# Fitting an antibody to a charged and aromatic face of an HMG box

How does a binder cover a surface that is both greasy and positively charged? On this HMG box domain-containing protein from Diversispora epigaea, aromatic rings lie among lysines and arginines. The rings invite hydrophobic packing, while the charged groups beside them need water or a polar partner.

Here is the target: MNSFDTLLANINRNNIHPPPEIEEVLNFFNSKKPMRDYNRCHTYKIFRYSVAKECKRIGEFNAILIGRTTNHLWNTSTSQEKAEYFNLAQRLYKKNKIYPTRRSSERKSITTVI

Here is the starting antibody Fv: VH: QVQLVQSGAEVKKPGSSVKVSCKASGGSISKFLISWVRQAPGQGLEWMGWIFDRGNTANYAQKFQGRVIITADESSNTAYMELNSLKSEDTAVYYCAKDGSDEELKLFFGDLEGFDIWGQGTMVTVSS VL: DIVLTQTPLSLPVSLGDQASISCRSSQSLLNKGGDIDLHWYLQKPGQSPKLLIYKVSDRASGVPDRFSGSGSGTDFTLKISRVEAEDLGVYFCSQADEDGIITFGAGTKLELK

The predicted pose of the binder on its target:
């Protein structure tokens, strides 16, 4: 069994769905670099945060493997599960638009790519 | 202050191997993503691969797959690049360089922010 | 692998000129997280490369504000508003893809006329 299959077998989906509370996500991103552009907290990043947090719990720290796992778990999520993550991303975006400074280099075509 | 200090210049024969060291100070090598980049005389920069010891991962440019081995040793705070089956075209300055992104951003997102700290370079000359 | 094409390969200038260097990628550099991992370096003669700009437009620590980066998609630009003698050397762009594969442009030599 390769490392991708081993990681998938150990993941507890209940730690990924439902999404984390909005304050948890804000605290994580603000603690790493001052948030100059909250638009960078779109659906993919929030979902990947949840997957990476579960991978870290298992003891897996390989970012490439986590990225592959994120893509797989997203593609196998239900429409309702995806909608919950999209809703969280929208709430983060709306909250950030009122208060934080927007980066001038933010890409015009911010989209959900998963 | 993070610094990277590399081993001294080497002269090698074709078919042999070289192992260049890159000692870190001002932080733990295991928390850094360390890349190896080479530059042949009068030429541009060529990425060879990287190691992220904390992330338990290494990655190699396709051109060097099977010839390059990149490792890190936390106890000596040193990263290594070994290049096997040397040819004359491997004559170059070899640099180690650290990615500038936060350790957790690398873990969570694979986020790379460019090489903010470079070693001084190691000249490797391959000649008959 | 993503190919980065820099133009021009040589850029003769007088001190005080504005300089502009292009880097074009063989495919869009926009990743799934909404970031572009496109960076710029300066290598002065006899020295290691030094990071100037990361993620398209962010200046590295200690880099003067006469340096600016911009771009999107496949087309990126480094600008120097007033060239000084210390700015002479070779400029490289680089990118990291979503698998962590890194490539460099061929370089642009900024030199006096």

Every structure is computed, and each change in binding reflects how a structure prediction model scores that variant's interface, with nothing measured. Numbering is sequential along each chain. Antibody residues carry HC or LC, for heavy or light chain, and unlabelled residues belong to the target.

At the outset, HC Phe108 and HC Phe109 in CDR-H3 lie against Phe28 and its neighbours, and CDR-H2 meets Asn62 and Ile64. HC Glu104 pairs with Lys32 and Lys56, LC Asp35 with Lys45, and LC Asp58 with Arg36. Each step is judged against the parent, the best design so far.

## The rim and its charges

We begin with HC F32L/E113L, which is expected to enhance affinity. Neither position, in CDR-H1 and CDR-H3 respectively, touches the target steadily before or after. The pose shifts and HC Thr57 gains packing on Ile64, so any benefit is probably indirect. This variant becomes the parent.

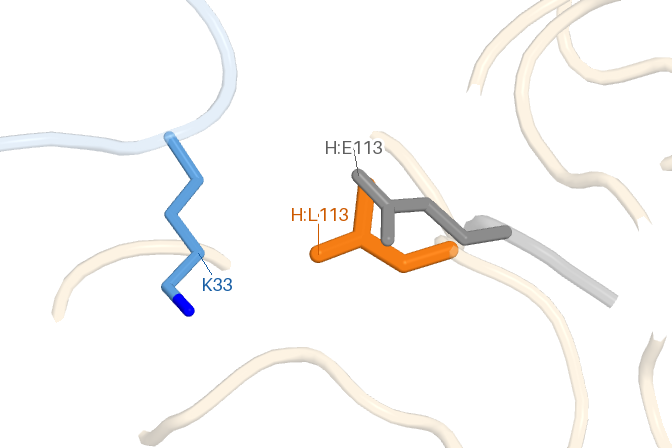
HC E113L near Lys33, with the old side chain gray, the new one orange and target residues blue, as in all the close-ups. The close-ups each come from a single predicted structure, whose polar contacts are dashed; the text goes by what most predictions agree on, which may be fewer bonds.

HC T57I/D102E with LC S57D is predicted to bind more weakly. HC Thr57 hydrogen-bonds to Asn62 and packs on Asn62 and Ile64, whereas isoleucine keeps only the Asn62 packing. HC Glu102 makes no steady contact. LC Asp57, in CDR-L2, gains salt bridges to Arg36 and Arg103, but these apparently do not compensate.

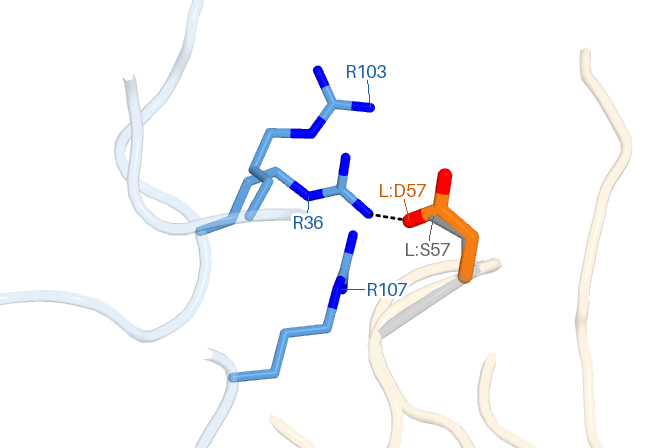
LC S57D with Arg36, Arg103 and Arg107, the old binder laid onto the new pose.

Next, HC E104T with LC D35R/D58N scores far below the parent. The model cannot place this variant with confidence, so we reason from the old contacts. Three carboxylates disappear, which paired with Lys32, Lys56, Lys45 and Arg36, and one becomes a positive charge. Poorer charge complementarity is the likely cause.

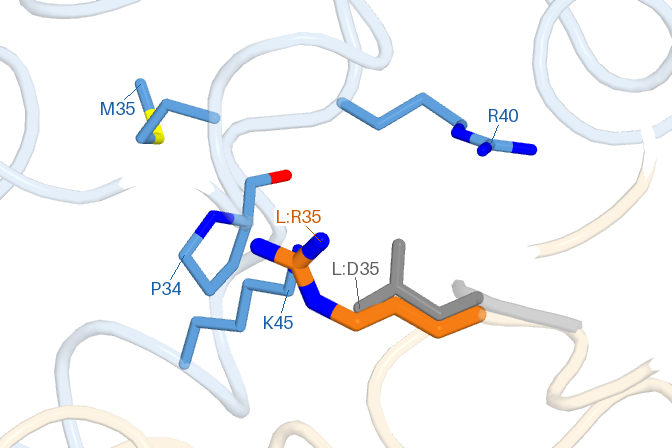
LC D35R with Pro34, Met35, Arg40 and Lys45, the variant laid onto the parent's pose.

HC R54G/L107I with LC I36L leaves predicted binding about the same. Glycine gives up the arginine's packing on Phe61. HC Ile107 keeps Phe61 and Ile66 while trading Lys56 for Ala63, and LC Leu36 merely grazes Arg40. Gains and losses seem to cancel in a shifted pose, and we keep the parent.

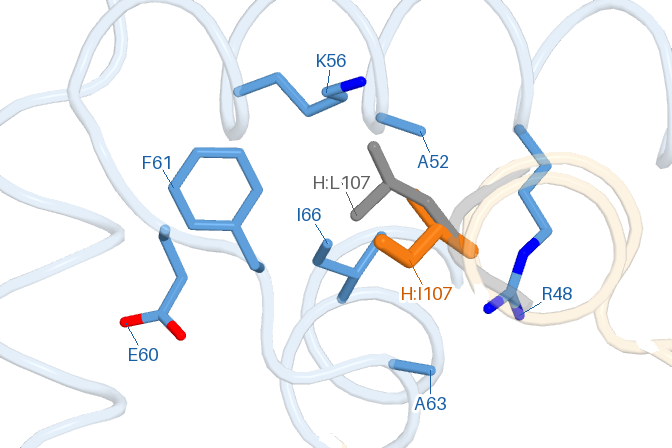
HC L107I among Arg48, Lys56, Phe61, Ala63 and Ile66.

## Around Ala63, Tyr44 and Lys32

HC K106I/G110L with LC K32R is predicted to bind far more tightly. HC Ile106 removes a positive charge that sat near Arg48, and HC Leu110 packs on Ala63, where glycine had no side chain to offer. In CDR-L1, arginine preserves the lysine's contact with Tyr44 and hydrogen bond to Asn71. As the pose shifts, HC Phe108 adds Lys56 and HC Phe109 adds Arg48. Better packing and less repulsion may both contribute, and all three edits carry forward.

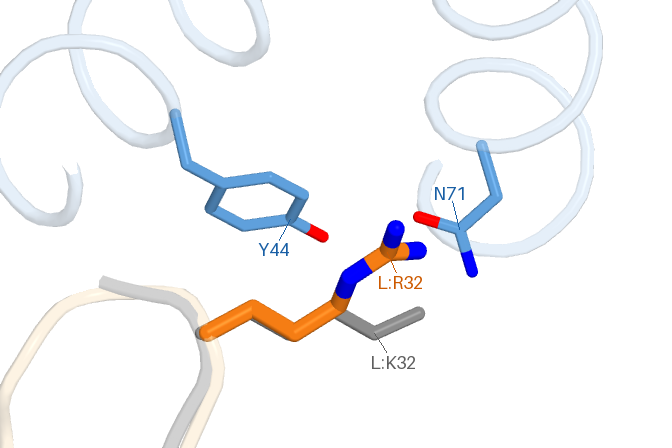
LC K32R beside Tyr44 and Asn71.

HC T57V/E104D with LC D37F/D58N is superior by the score. Valine, shaped like threonine, keeps the packing on Asn62 and Ile64. The shorter HC Asp104 gives up Lys56 but still pairs with Lys32, and packs against it and Phe28. The LC positions make little contact, while HC Asp111 gains a salt bridge to Lys45. We cannot apportion the credit, and all four edits enter the parent.

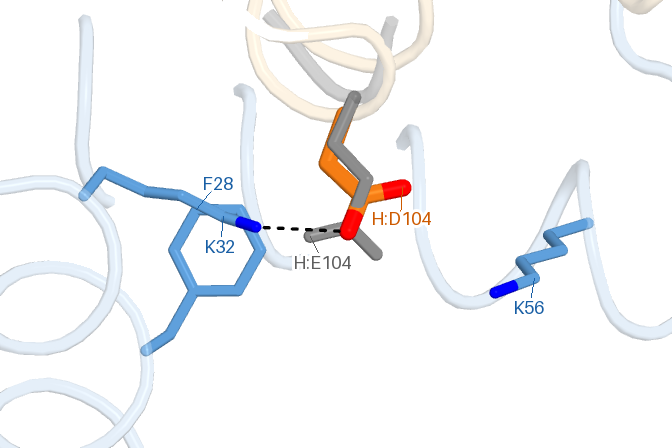
HC E104D with Phe28, Lys32 and Lys56.

## The aromatic patch and Lys45

HC G55R/D102S/F109A with LC R32H is expected to reduce affinity sharply. HC Phe109 spans Phe28, Phe29, Lys45, Arg48 and Tyr49, whereas alanine only brushes Arg48. Serine drops a salt bridge to Lys32, histidine loses Asn71, and HC Arg55 finds no partner. The vacated ring space is a plausible cause among several.

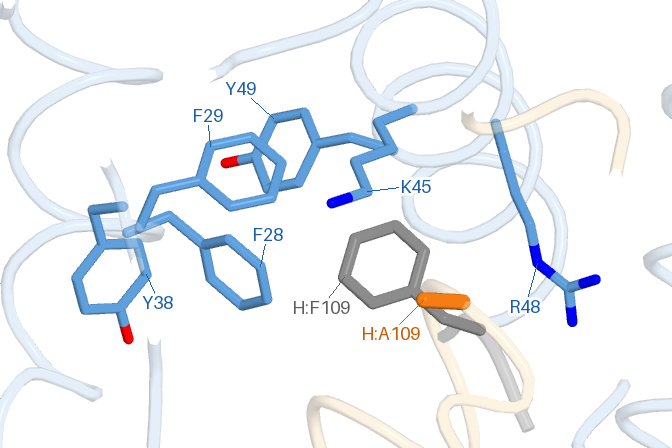
HC F109A with Phe28, Phe29, Lys45, Arg48 and Tyr49.

HC G55N/F109Y/L110I is also far inferior by the score. Tyrosine retains only Phe29 and Lys45, perhaps because its hydroxyl fits poorly here. HC Ile110 packs on Arg48 instead of Ala63, and HC Asn55 barely reaches Gly59. The pose moves, and HC Asp111 loses Lys45.

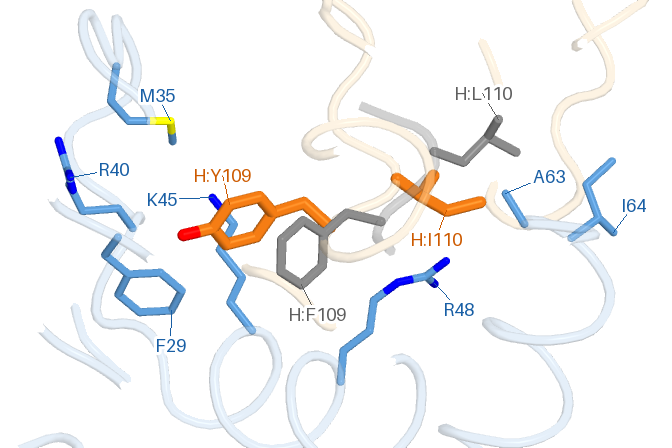
HC F109Y/L110I with Phe29, Lys45, Arg48, Ala63 and Ile64.

For HC D111E with LC G33F/D35K, the model predicts much weaker binding. HC Glu111 keeps its salt bridge, and LC Phe33 adds packing on Tyr44, Lys45 and Arg48. LC Lys35, however, leaves Lys45 to pair with Asp37. Both reversals of this CDR-L1 charge accompany large drops, suggesting that Lys45 favors an acid here, though neither edit is tested alone.

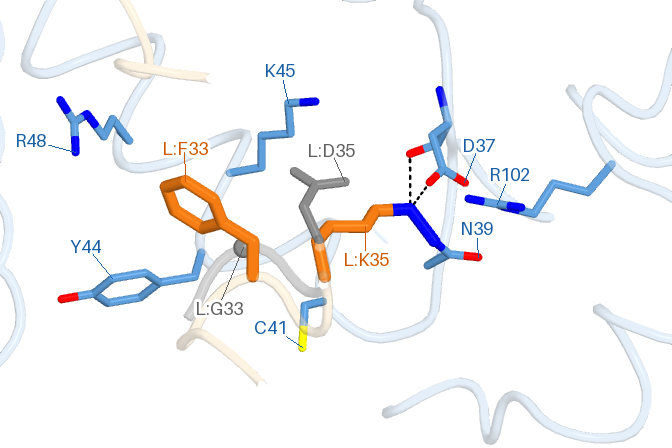
LC G33F/D35K with Asp37, Tyr44, Lys45 and Arg48.

HC F108Y with LC R32K/S57Y scores level with the parent, which stays. HC Tyr108 reproduces the packing on Phe28, Tyr49, Ala52, Lys53 and Lys56, along with the backbone hydrogen bond to Arg48. LC Lys32 holds Tyr44 and Asn71 as arginine does, and LC Tyr57 makes no steady contact. There seems to be room for a hydroxyl at HC 108.

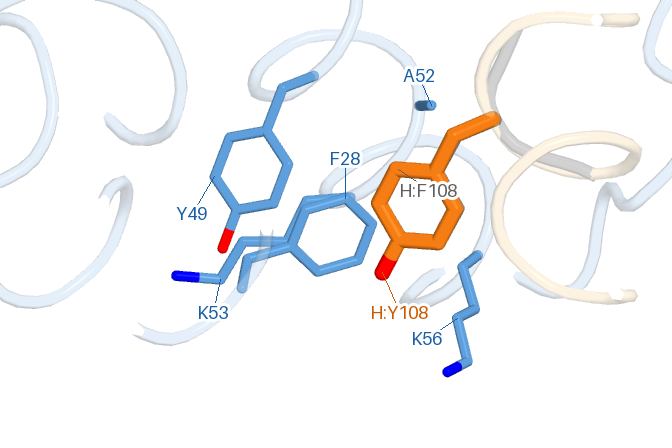
HC F108Y against Phe28, Tyr49, Ala52, Lys53 and Lys56.

HC D104E/F109M with LC Y54F is expected to leave affinity essentially unchanged, so it is not adopted. Glutamate again pairs with both Lys32 and Lys56. Methionine covers Phe29, Arg48 and Tyr49, suggesting that a flexible hydrophobic chain can stand in for much of the ring. The LC framework position stays clear of the target.

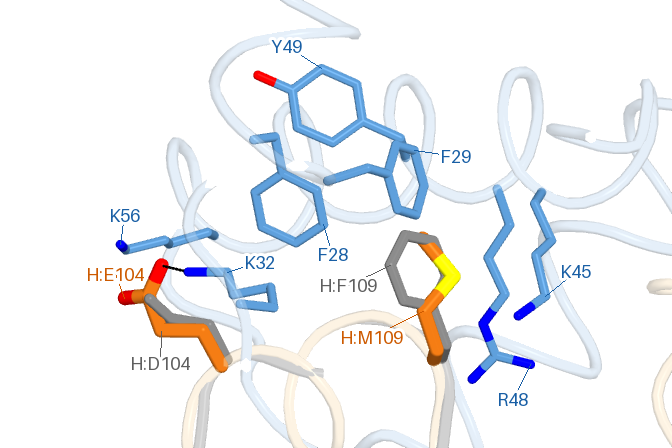
HC F109M/D104E with Phe29, Lys32, Arg48, Tyr49 and Lys56.

HC D104Q/F109I/L113F with LC S57D is predicted to weaken binding. Neutral glutamine touches Lys32 without a salt bridge. Isoleucine packs on Lys45 and Arg48 but on none of the aromatic rings, so shape probably matters as well as hydrophobicity. HC Phe113 exchanges Met35 for Lys33, LC Asp57 finds no partner this time, and HC Asp111 loses Lys45.

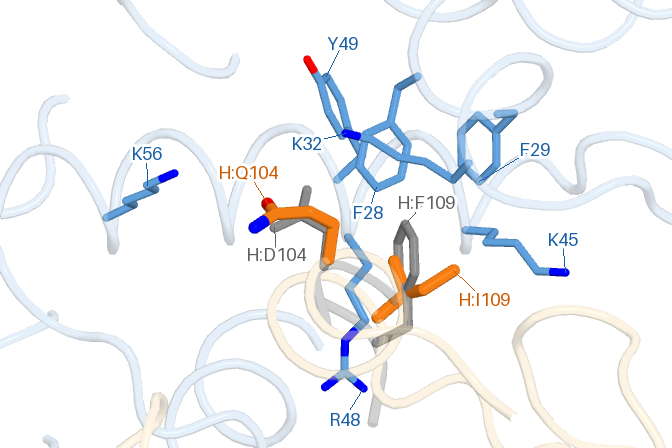
HC F109I/D104Q with Phe28, Phe29, Lys32, Lys45 and Arg48.

## Phe61 to Ile66 and the flanking loops

HC W50V/D102E/L107N scores well below the parent, a large drop. Valine in CDR-H2 loses the tryptophan's contact with Ile64, and HC Glu102 fails to hold Lys32. HC Asn107 gains hydrogen bonds to Arg48 and the Phe61 backbone, but the pose shifts and HC Phe109 loses Lys45 and Arg48. The new polar contacts apparently cannot repay those losses.

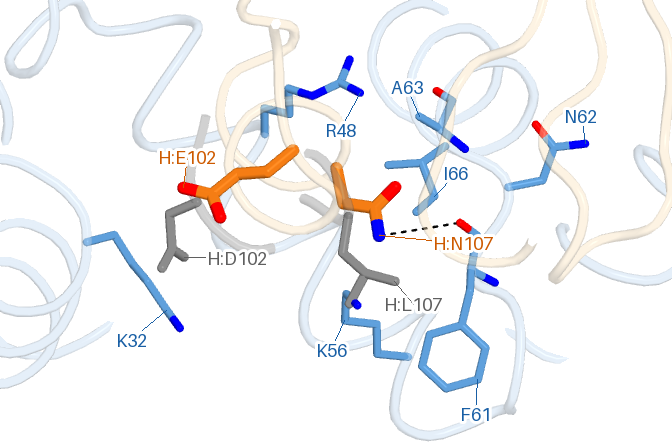
HC L107N/D102E with Lys32, Arg48, Lys56, Phe61 and Ala63.

HC F108Y/L110W is expected to reduce affinity. The tyrosine again preserves its contacts, so suspicion falls on tryptophan. It reaches Ile64 as well as Ala63, but HC Asn59 loses Ile64, HC Phe109 loses Arg48 and HC Asp111 loses Lys45. Its bulk may displace neighbouring side chains.

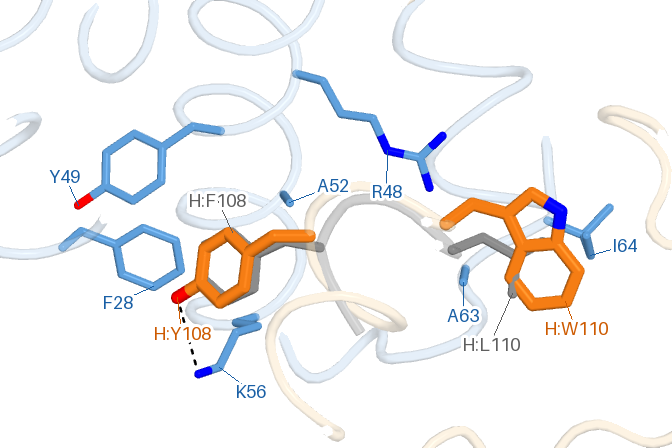
HC F108Y/L110W with Phe28, Arg48, Tyr49, Ala63 and Ile64.

HC I106L with LC G33D is inferior by the score. Locally both look useful: leucine packs on Ala63, and aspartate, replacing a glycine that hardly touches the target, meets Lys45 and makes a backbone hydrogen bond to His42. In the shifted pose, HC Asp102 loses Lys32 while HC Glu103 gains Lys56. These contacts do not clearly explain the decline.

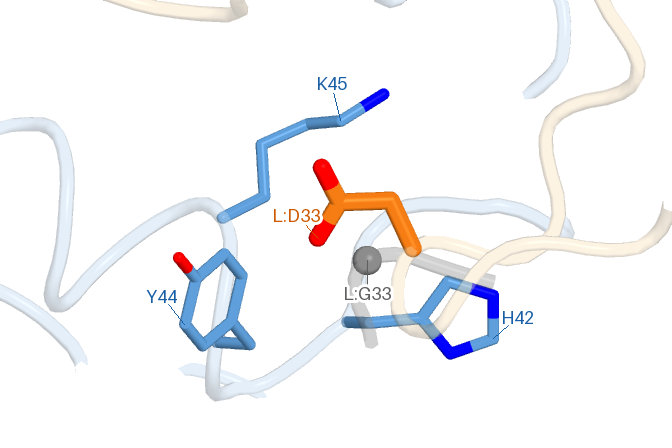
LC G33D beside His42, Tyr44 and Lys45.

HC R54E/L107Y/L110S with LC R32N is predicted to weaken binding greatly. Glutamate removes a positive charge near Lys56, and asparagine keeps Tyr44 and Asn71. HC Tyr107, though, leaves Phe61 for the patch that HC Phe108 occupies in the parent, while serine abandons Ala63 and HC Asp102 loses Lys32. CDR-H3 appears to slip out of register.

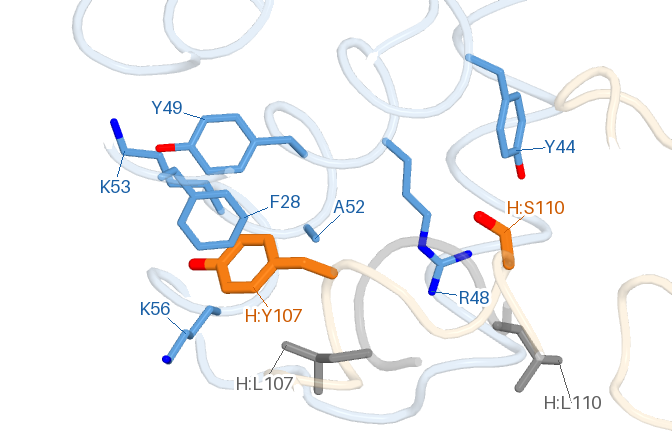
HC L107Y/L110S with Phe28, Arg48, Tyr49, Lys53 and Lys56, the old binder laid onto the new pose.

## What the target asks of a binder

The best design comes from the sixth step and carries HC F32L/T57V/E104D/K106I/G110L/E113L with LC K32R/D37F/D58N. It scores far above the start, and its predicted interface is confident.

Its sequence is: VH: QVQLVQSGAEVKKPGSSVKVSCKASGGSISKLLISWVRQAPGQGLEWMGWIFDRGNVANYAQKFQGRVIITADESSNTAYMELNSLKSEDTAVYYCAKDGSDEDLILFFLDLLGFDIWGQGTMVTVSS VL: DIVLTQTPLSLPVSLGDQASISCRSSQSLLNRGGDIFLHWYLQKPGQSPKLLIYKVSNRASGVPDRFSGSGSGTDFTLKISRVEAEDLGVYFCSQADEDGIITFGAGTKLELK

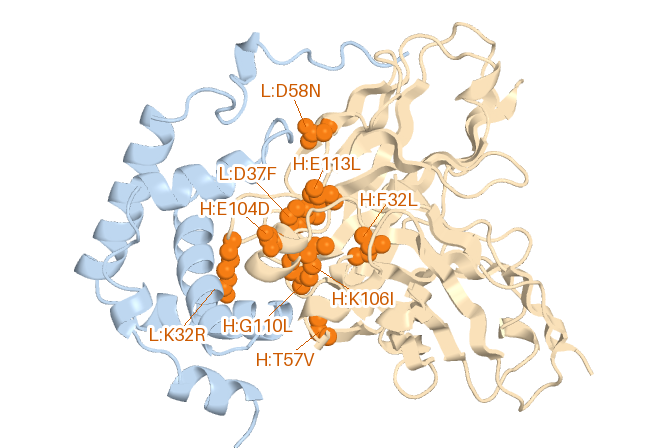
The whole final complex, with the target pale blue, the binder pale orange and side chains that differ from the start as orange spheres.

Because the edits come in groups, preferences at single positions are inferences. The predictions favor a hydrophobic CDR-H3 core: phenylalanine or tyrosine at HC 108, phenylalanine or perhaps methionine at HC 109, and leucine-sized chains at HC 107 and HC 110 for Phe61 and Ala63. Beside it, HC Trp50 and HC Val57 cover Ile64.

Around that core they favor well-placed acids, with HC Asp102 and either acid at HC 104 facing Lys32, and HC Asp111 and LC Asp35 facing Lys45. Arginine or lysine at LC 32 suits Tyr44 and Asn71.

They disfavor a positive charge at LC 35, removal of the acids facing Lys32, alanine, isoleucine or tyrosine at HC 109, and much larger or smaller side chains at HC 110. A new contact at the rim seems worth little if it unsettles the central packing or the salt bridges around it.